Editing a nanobody against a Bacillaceae DUF2187 domain

The site posed a problem of mixed chemistry: across a few strands and loops, lysines and glutamates lay beside hydrophobic side chains and exposed backbone. A binder had to cover the greasy parts without stranding charges or hydrogen-bonding groups. The target was a DUF2187 domain-containing protein from Bacillaceae, and the binder a 120-residue nanobody. Every structure and outcome here was predicted, and none was tested experimentally.

Target sequence: MDAFANKQRTLQNVQVGDLVLCSRHGIAFFGTVTKVKESSVIVKLSQEDAQKLDLETPFTVVSHKNYVIKQ

Starting nanobody: EVQLVESGGGLVQPGGSLRLSCAASGFTIRDYIMAWFRQAPGKEREFVAESNKLGPPDYGASVVGRFTMSRDDSKNTVYLQMNSLRAEDTAVYYCAADNIYVPSSGYRYWGQGTLVTVSS

Co-folded model of the target and the binder:
Amino acid sequence: MDAFANKQRTLQNVQVGDLVLCSRHGIAFFGTVTKVKESSVIVKLSQEDAQKLDLETPFTVVSHKNYVIKQ
Amino acid sequence: EVQLVESGGGLVQPGGSLRLSCAASGFTIRDYIMAWFRQAPGKEREFVAESNKLGPPDYGASVVGRFTMSRDDSKNTVYLQMNSLRAEDTAVYYCAADNIYVPSSGYRYWGQGTLVTVSS
Repeated sequence: MDAFANKQRTLQNVQVGDLVLCSRHGIAFFGTVTKVKESSVIVKLSQEDAQKLDLETPFTVVSHKNYVIKQ
Repeated sequence: EVQLVESGGGLVQPGGSLRLSCAASGFTIRDYIMAWFRQAPGKEREFVAESNKLGPPDYGASVVGRFTMSRDDSKNTVYLQMNSLRAEDTAVYYCAADNIYVPSSGYRYWGQGTLVTVSS
């Protein structure tokens, strides 16, 4: 119940352009939301953070459970 | 010129299965978010499934565990495998697309839809 409600609340509150603090495998990173999806967002990272996460592009998917909106 | 053309709709009995296709032209689906939506008469359009190369597909709560979305980049086509169909799955199913890298809300391109009827 709480996870489902929290997921829906996060989807309702997050917008394209929001700065989010994300978590993946114990690594925290900032991203700017470029798409809001049903269960997740797509975020754009700095080039530096993308390299640290070994991403091919500075874009990645973050579940609504794995970020908090900053600002 | 972007086009999305759905196919594979039809009449099927409850408990049955159906596979929908959405062929894209005018762009390469590799760089796009591809999605399925559906709309039953008198109801609002409902999210069904979404797929992109950055992660696994997402599914709407009403279809998770029964529907599977897949993509074939070589054919520039996405699919929706619908199993354990129910009467409430009756709707026009729409394919939609939006570029992964361009910030936007919603989906820019839409197909004309394909009708799925689940009835005894």

Numbering runs sequentially along each chain, without an antibody scheme. Each step edited the incumbent, meaning the best nanobody so far. The starting design had no reliable docking position.

1. With phenylalanine in place of Asp98 and leucine in place of Pro103, both in CDR3, the complex was predicted to be less stable. Neither version docked convincingly, so no contact could explain the drop.

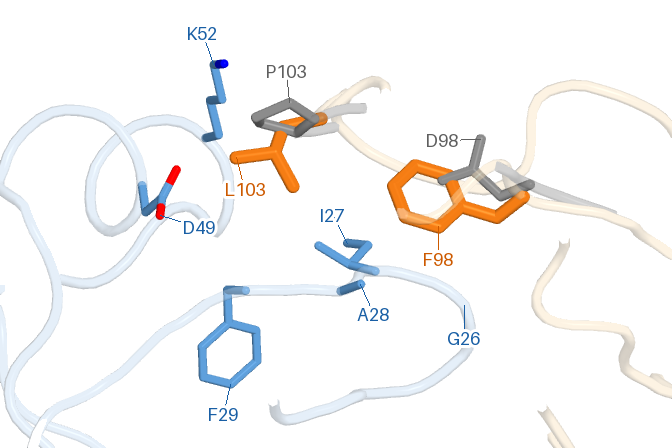
Phe98 and Leu103 near target Ile27, Phe29 and Asp49, with the old binder overlaid and, as in all close-ups, old side chains gray, new ones orange and target residues blue. Throughout, dashed lines are the polar contacts of just the one model drawn; a bond that most other predictions lack is treated as absent in the text.

2. The variant with methionine in place of Leu54 in CDR2 and isoleucine in place of Ser104 in CDR3 lost predicted strength against the incumbent. Its placement remained uncertain, leaving the cause unknown.

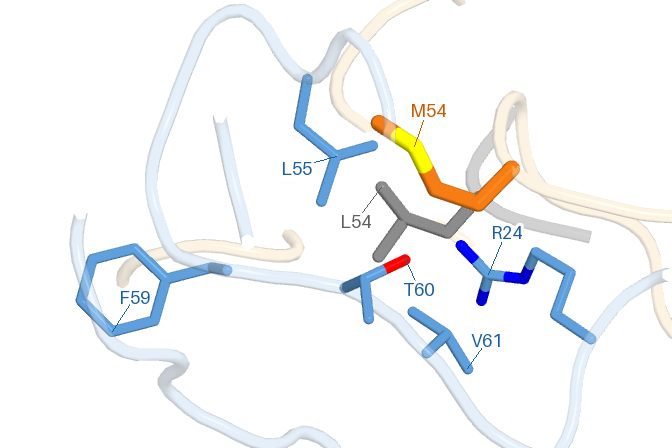
Met54 overlaid on Leu54, with target Arg24, Phe59 and Val61.

3. Isoleucine in place of Pro103, glycine in place of Ser104 and tryptophan in place of Tyr107 improved predicted binding. A credible pose emerged. Ile103 rested on target Thr34, Gly104 hydrogen-bonded through its backbone to target Thr34 and Lys35, and Trp107 lay against target Lys37 while bonding to Glu38. Exchanging proline and introducing glycine may have helped CDR3 follow the target's strand, though the credit could not be divided. All three edits were carried forward.

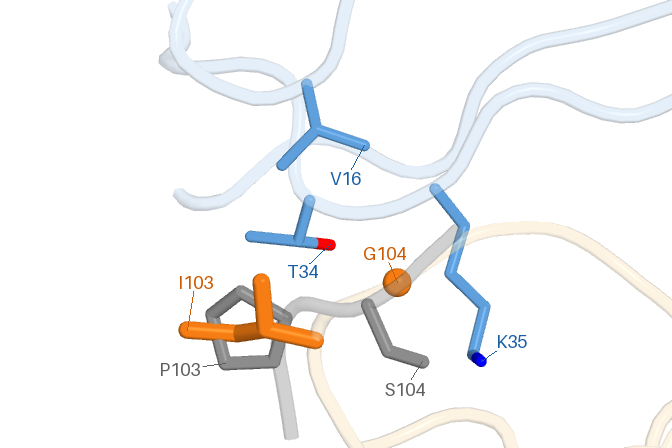
Ile103 and Gly104 beside target Val16, Thr34 and Lys35.

4. Once the binder acquired tryptophan in place of Leu54, the modelled complex was far more stable, and this became the incumbent. Leucine had touched target Ile42, Phe59, Thr60 and Val61, whereas tryptophan kept only Val61. The pose shifted: binder Ile33 reached target Val61 and binder Glu50 bonded to target Ser39, while Gly104 and Ser105 in CDR3 lost hydrogen bonds. The larger ring may have seated the whole binder better, since its own contacts did not explain the gain.

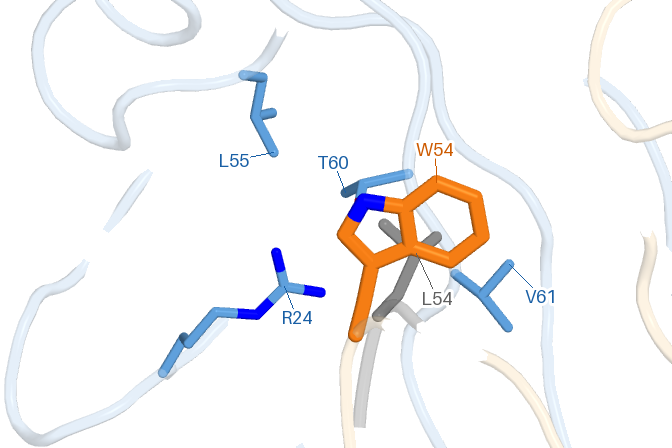
Trp54 overlaid on Leu54, with target Arg24, Leu55, Thr60 and Val61.

5. The variant with lysine in place of Arg30 in CDR1 and valine in place of Ile100 in CDR3 roughly kept the incumbent's predicted strength. Lysine gave up arginine's salt bridge to target Glu56, while valine preserved the packing on target Ile42 and Phe59. That bridge seemed dispensable, but the incumbent stayed.

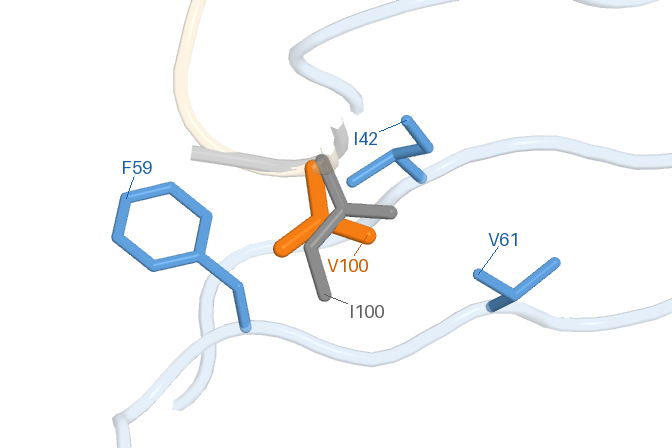
Valine in place of Ile100, with target Ile42, Phe59 and Val61.

6. Arginine in place of Gly106 sharply reduced computed binding. Glycine's backbone had hydrogen-bonded to target Lys37, which arginine only grazed. Binder Gly104 and Ser105 regained their bonds, but binder Glu50 and Asp58 lost theirs to target Ser39 and Ser63. A bulky cation probably fitted poorly in this stretch of CDR3, close to a lysine.

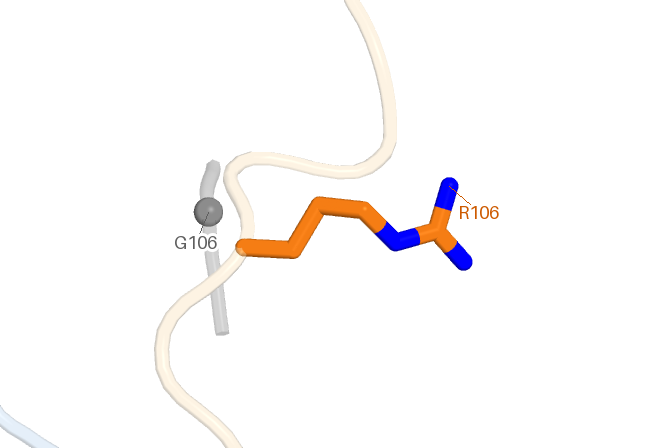
Arginine in place of Gly106, with no target residue near enough to draw.

7. Given phenylalanine in place of Asp58 in CDR2 and aspartate in place of both Val102 and Trp107, the complex was expected to be much less stable. No dependable pose remained. Previously, Asp58 had engaged target Ser39, Ser63 and Lys65, Val102's backbone had bonded to target Lys35, and Trp107 had held target Lys37 and Glu38. No single edit could be blamed.

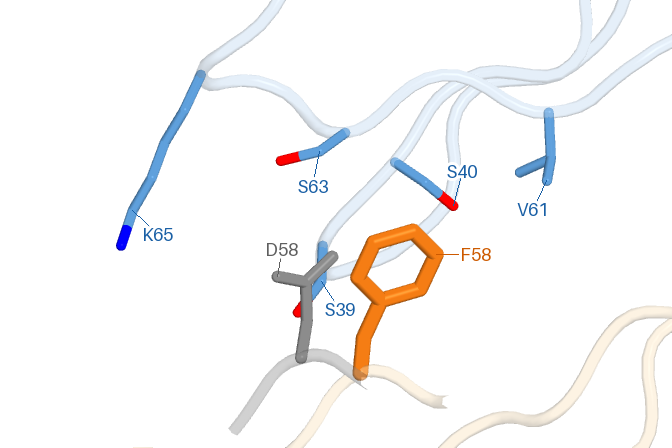
Phenylalanine in place of Asp58, with target Ser39, Ser63 and Lys65.

8. The variant with isoleucine in place of Arg30, asparagine in place of Asp98 and glycine in place of Asn99 lost much of its predicted strength. It no longer docked reliably. Asp98 had formed salt bridges with target Lys35 and Lys37, and Asn99's backbone had bonded to that same Lys35. Since step 5 tolerated losing Arg30's bridge, neutralizing Asp98 was a reasonable but unproven suspect.

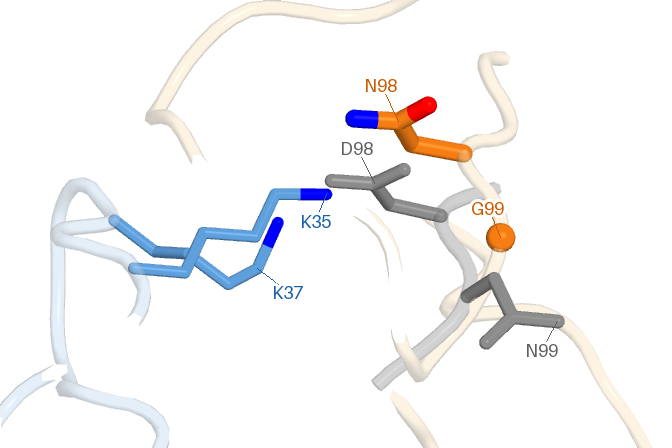
Asn98 and Gly99 beside target Lys35 and Lys37.

9. Leucine in place of Asp58 reduced predicted binding. It kept the packing on target Ser39 but could not supply aspartate's hydrogen bond to Ser63 or salt bridge to Lys65. Binder Glu50 also lost its bond to target Ser39 and approached the like-charged Glu38. In this background, new contacts between binder Trp54 and target Phe59 apparently did not compensate.

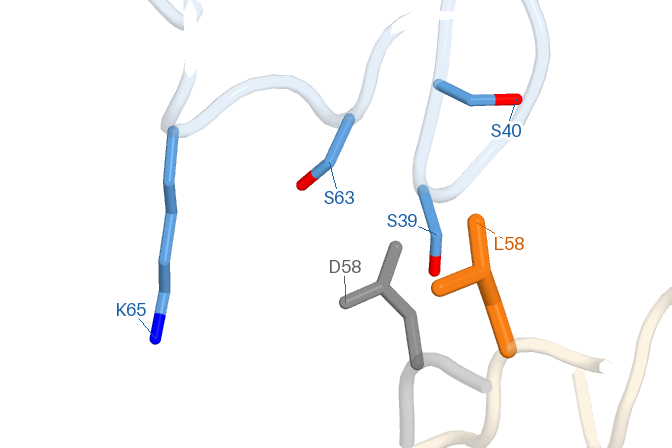
Leucine in place of Asp58, with target Ser39, Ser40, Ser63 and Lys65.

10. With tyrosine in place of Trp107, the modelled complex was far less stable. Tyrosine still lay against target Lys37 but lacked the hydrogen bond to Glu38, and backbone bonds gained by binder Gly104 did not rescue it. This lone edit suggested that the indole mattered, offering both a broad face for lysine's aliphatic chain and a well-placed NH for the carboxylate.

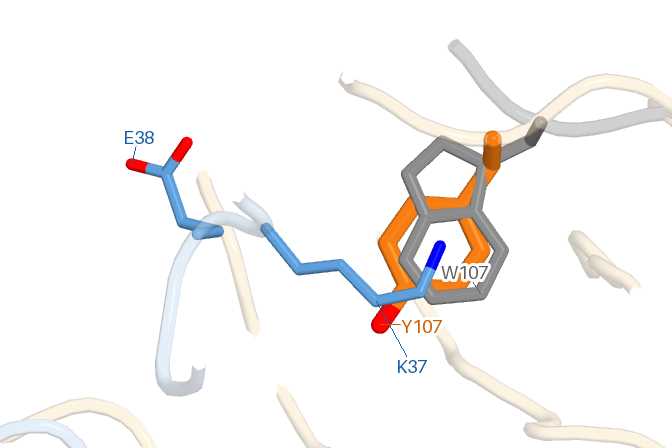
Tyrosine in place of Trp107, with target Lys37 and Glu38.

11. The variant with leucine in place of Trp54, glutamate in place of Asn99 and tyrosine in place of Trp107 was predicted to be far weaker than the incumbent. The pose moved, and Leu54 recovered its earlier contacts, including target Ile42 and Phe59. Glu99 kept the backbone bond to target Lys35, but Tyr107 only brushed target Lys37. Removing both tryptophans plausibly accounted for the loss.

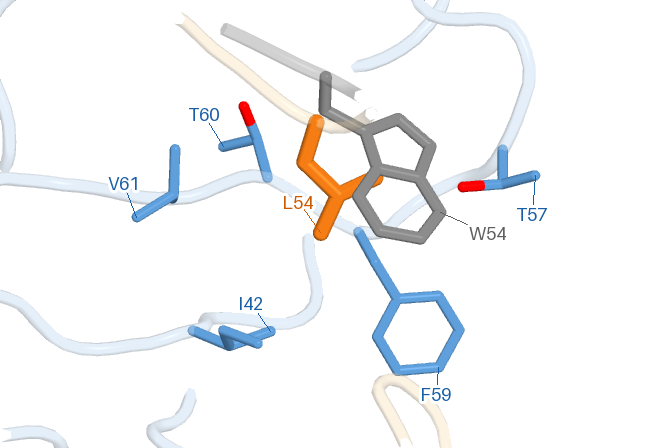
Leu54 overlaid on Trp54, with target Ile42, Phe59, Thr60 and Val61.

12. Glutamate in place of Asn99, aspartate in place of Gly104 and tyrosine in place of Trp107 greatly reduced computed binding. Asp104 formed a salt bridge with target Lys35, which glycine had scarcely reached, and Glu99 retained its backbone bond there. Tyr107 again missed target Glu38. The added acids did not make up for tyrosine, and their own effects remained unresolved.

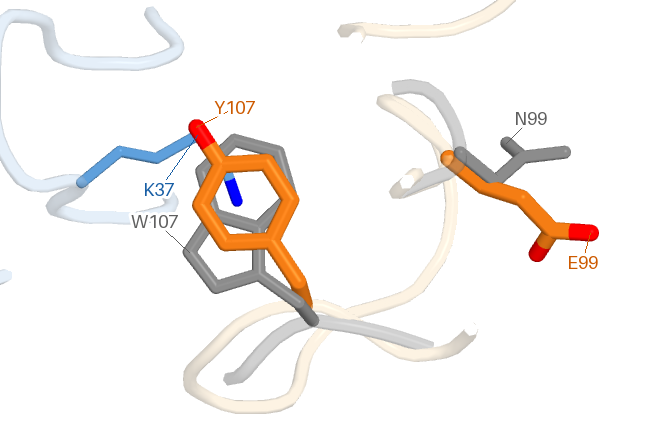
Glu99 and Tyr107 overlaid on the old binder, with target Lys37.

13. With threonine in place of Asn52 and leucine in place of Asp58, both in CDR2, the complex was predicted to be far more stable, and both edits were kept. Thr52 packed on target Val61, as asparagine had. Leu58 gave up the Lys65 salt bridge but covered target Ser39 and Ser63. Binder Glu50 gained hydrogen bonds to the backbone of target Glu38 and Ser39, despite the nearby like charge. Leucine alone had lost ground in step 9, so threonine made the difference in that setting, perhaps by letting CDR2 settle differently. Threonine was never tried alone.

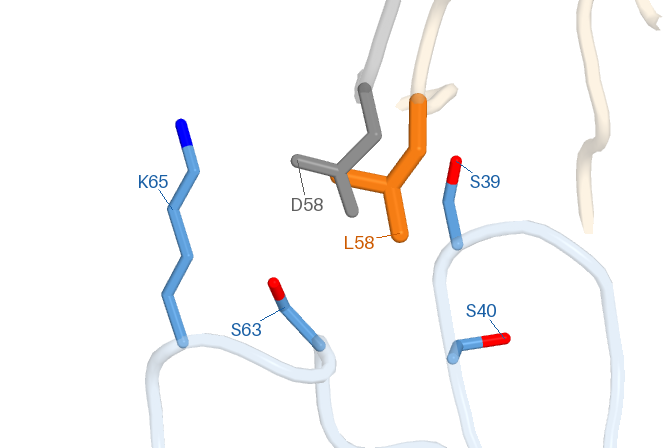
Leu58 in place of aspartate, beside target Ser39, Ser63 and Lys65.

14. The variant with lysine in place of Trp107 lost considerable predicted strength against the new incumbent. The ring had packed on target Lys37 and Glu38 and bonded to the latter, while lysine found no lasting partner. Binder Glu50 also lost backbone partners on the target. A flexible cation seemed a poor substitute for the indole, even with a glutamate available.

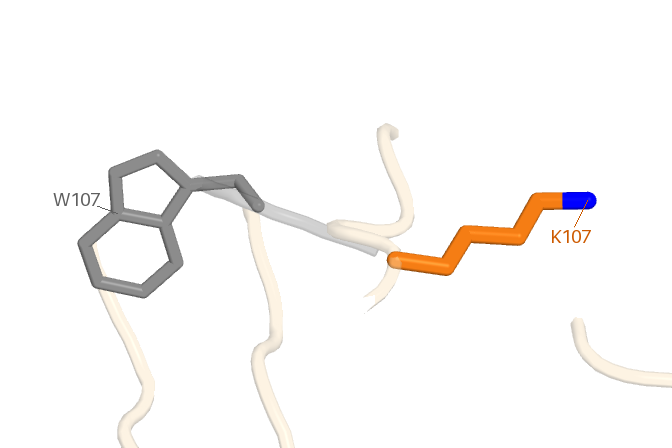
Lys107 overlaid on Trp107, with no target residue within drawing range.

15. Tyrosine in place of Ile33 in CDR1 and isoleucine in place of Tyr101 in CDR3 sharply reduced predicted binding. Docking became uncertain. Ile33 had rested on target Lys37, and Tyr101 on target Thr57 and Phe59. Crowding at the first position or loss of aromatic packing at the second could have been responsible.

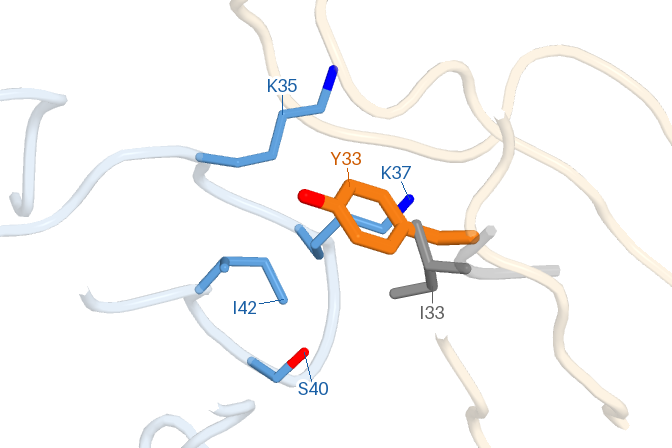
Tyrosine in place of Ile33, with target Lys35, Lys37 and Ile42.

16. Given serine in place of Leu58, leucine in place of Tyr59 and tyrosine in place of Gly104, the complex was expected to be much less stable. Ser58 lost target Ser63 and hardly met Ser39, and Leu59 lost tyrosine's faint contact with that same Ser39. Tyr104 kept the backbone bond to target Lys35 but lost the one to Thr34. Both CDR2 packing and CDR3 backbone pairing suffered, so the cost may have been shared.

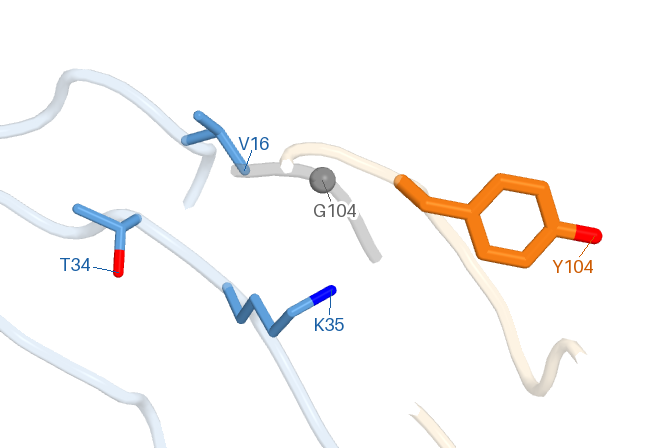
Tyrosine in place of Gly104, with target Val16, Thr34 and Lys35.

17. The variant with aspartate in place of Arg30, asparagine in place of Leu58 and leucine in place of Tyr101 was computed to be far weaker. It had no trustworthy pose. The edits put an acid where arginine had paired with target Glu56, changed the side chain covering target Ser39 and Ser63, and removed the ring from target Thr57 and Phe59. As in step 15, Tyr101 was implicated without being isolated.

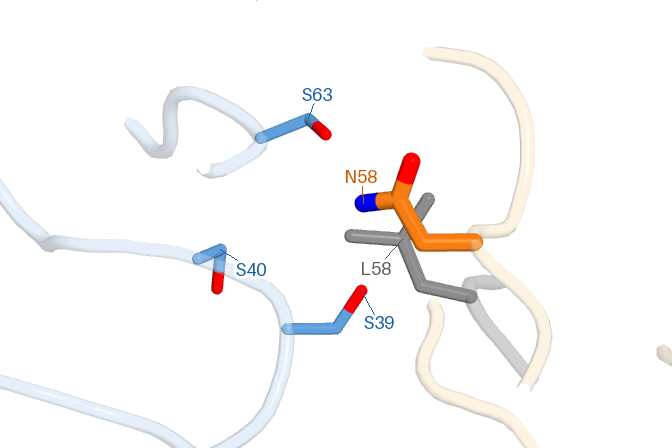
Asparagine in place of Leu58, with target Ser39, Ser40 and Ser63.

18. Histidine in place of Trp54 and threonine in place of Ile103 greatly reduced modelled binding. In this incumbent, tryptophan had spread across target Ile42, Phe59, Thr60 and Val61; histidine merely skimmed that area. Thr103 still packed on target Thr34, while binder Glu50 lost bonds to the target's backbone. The smaller, more polar ring was the likelier cause.

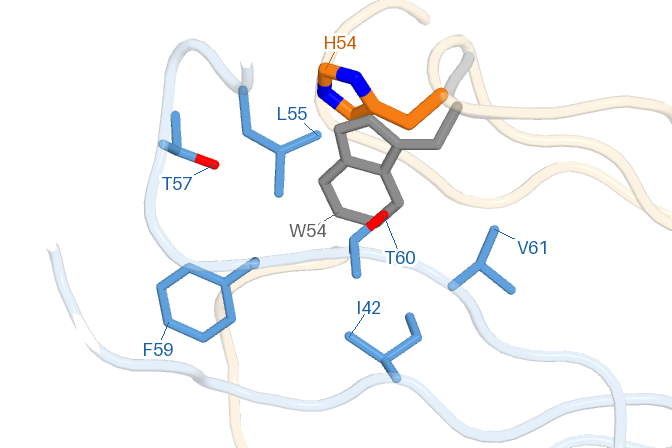
Histidine in place of Trp54, with target Ile42, Phe59, Thr60 and Val61.

The best design overall came from step 13 and carried Thr52, Trp54, Leu58, Ile103, Gly104 and Trp107. It had a confidently modelled interface and was predicted to bind far better than the start.

Final nanobody: EVQLVESGGGLVQPGGSLRLSCAASGFTIRDYIMAWFRQAPGKEREFVAESTKWGPPLYGASVVGRFTMSRDDSKNTVYLQMNSLRAEDTAVYYCAADNIYVIGSGWRYWGQGTLVTVSS

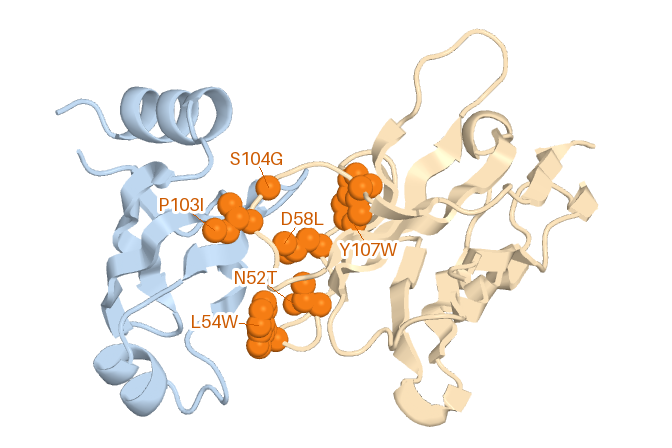
The final complex, with the target pale blue, the binder pale orange and side chains changed from the start as orange spheres.

The predictions favored a CDR3 whose backbone followed the target from Thr34 to Lys37, with glycine at binder position 106 and, less certainly, 104, and an acid at 98 between target Lys35 and Lys37. The clearest side-chain preferences were tryptophan at 107, against target Lys37 and Glu38, and tryptophan at 54, on the patch around target Ile42, Phe59 and Val61. Binder Ile100 and Tyr101 extended that packing, and Glu50 bonded to the target's Glu38 to Ser40 stretch. Leucine at 58 was favored only alongside threonine at 52. The changes to avoid were shrinking either tryptophan, putting a cation at 106 or 107 and, on evidence from combined edits only, removing the Asp98 charge or the Tyr101 ring.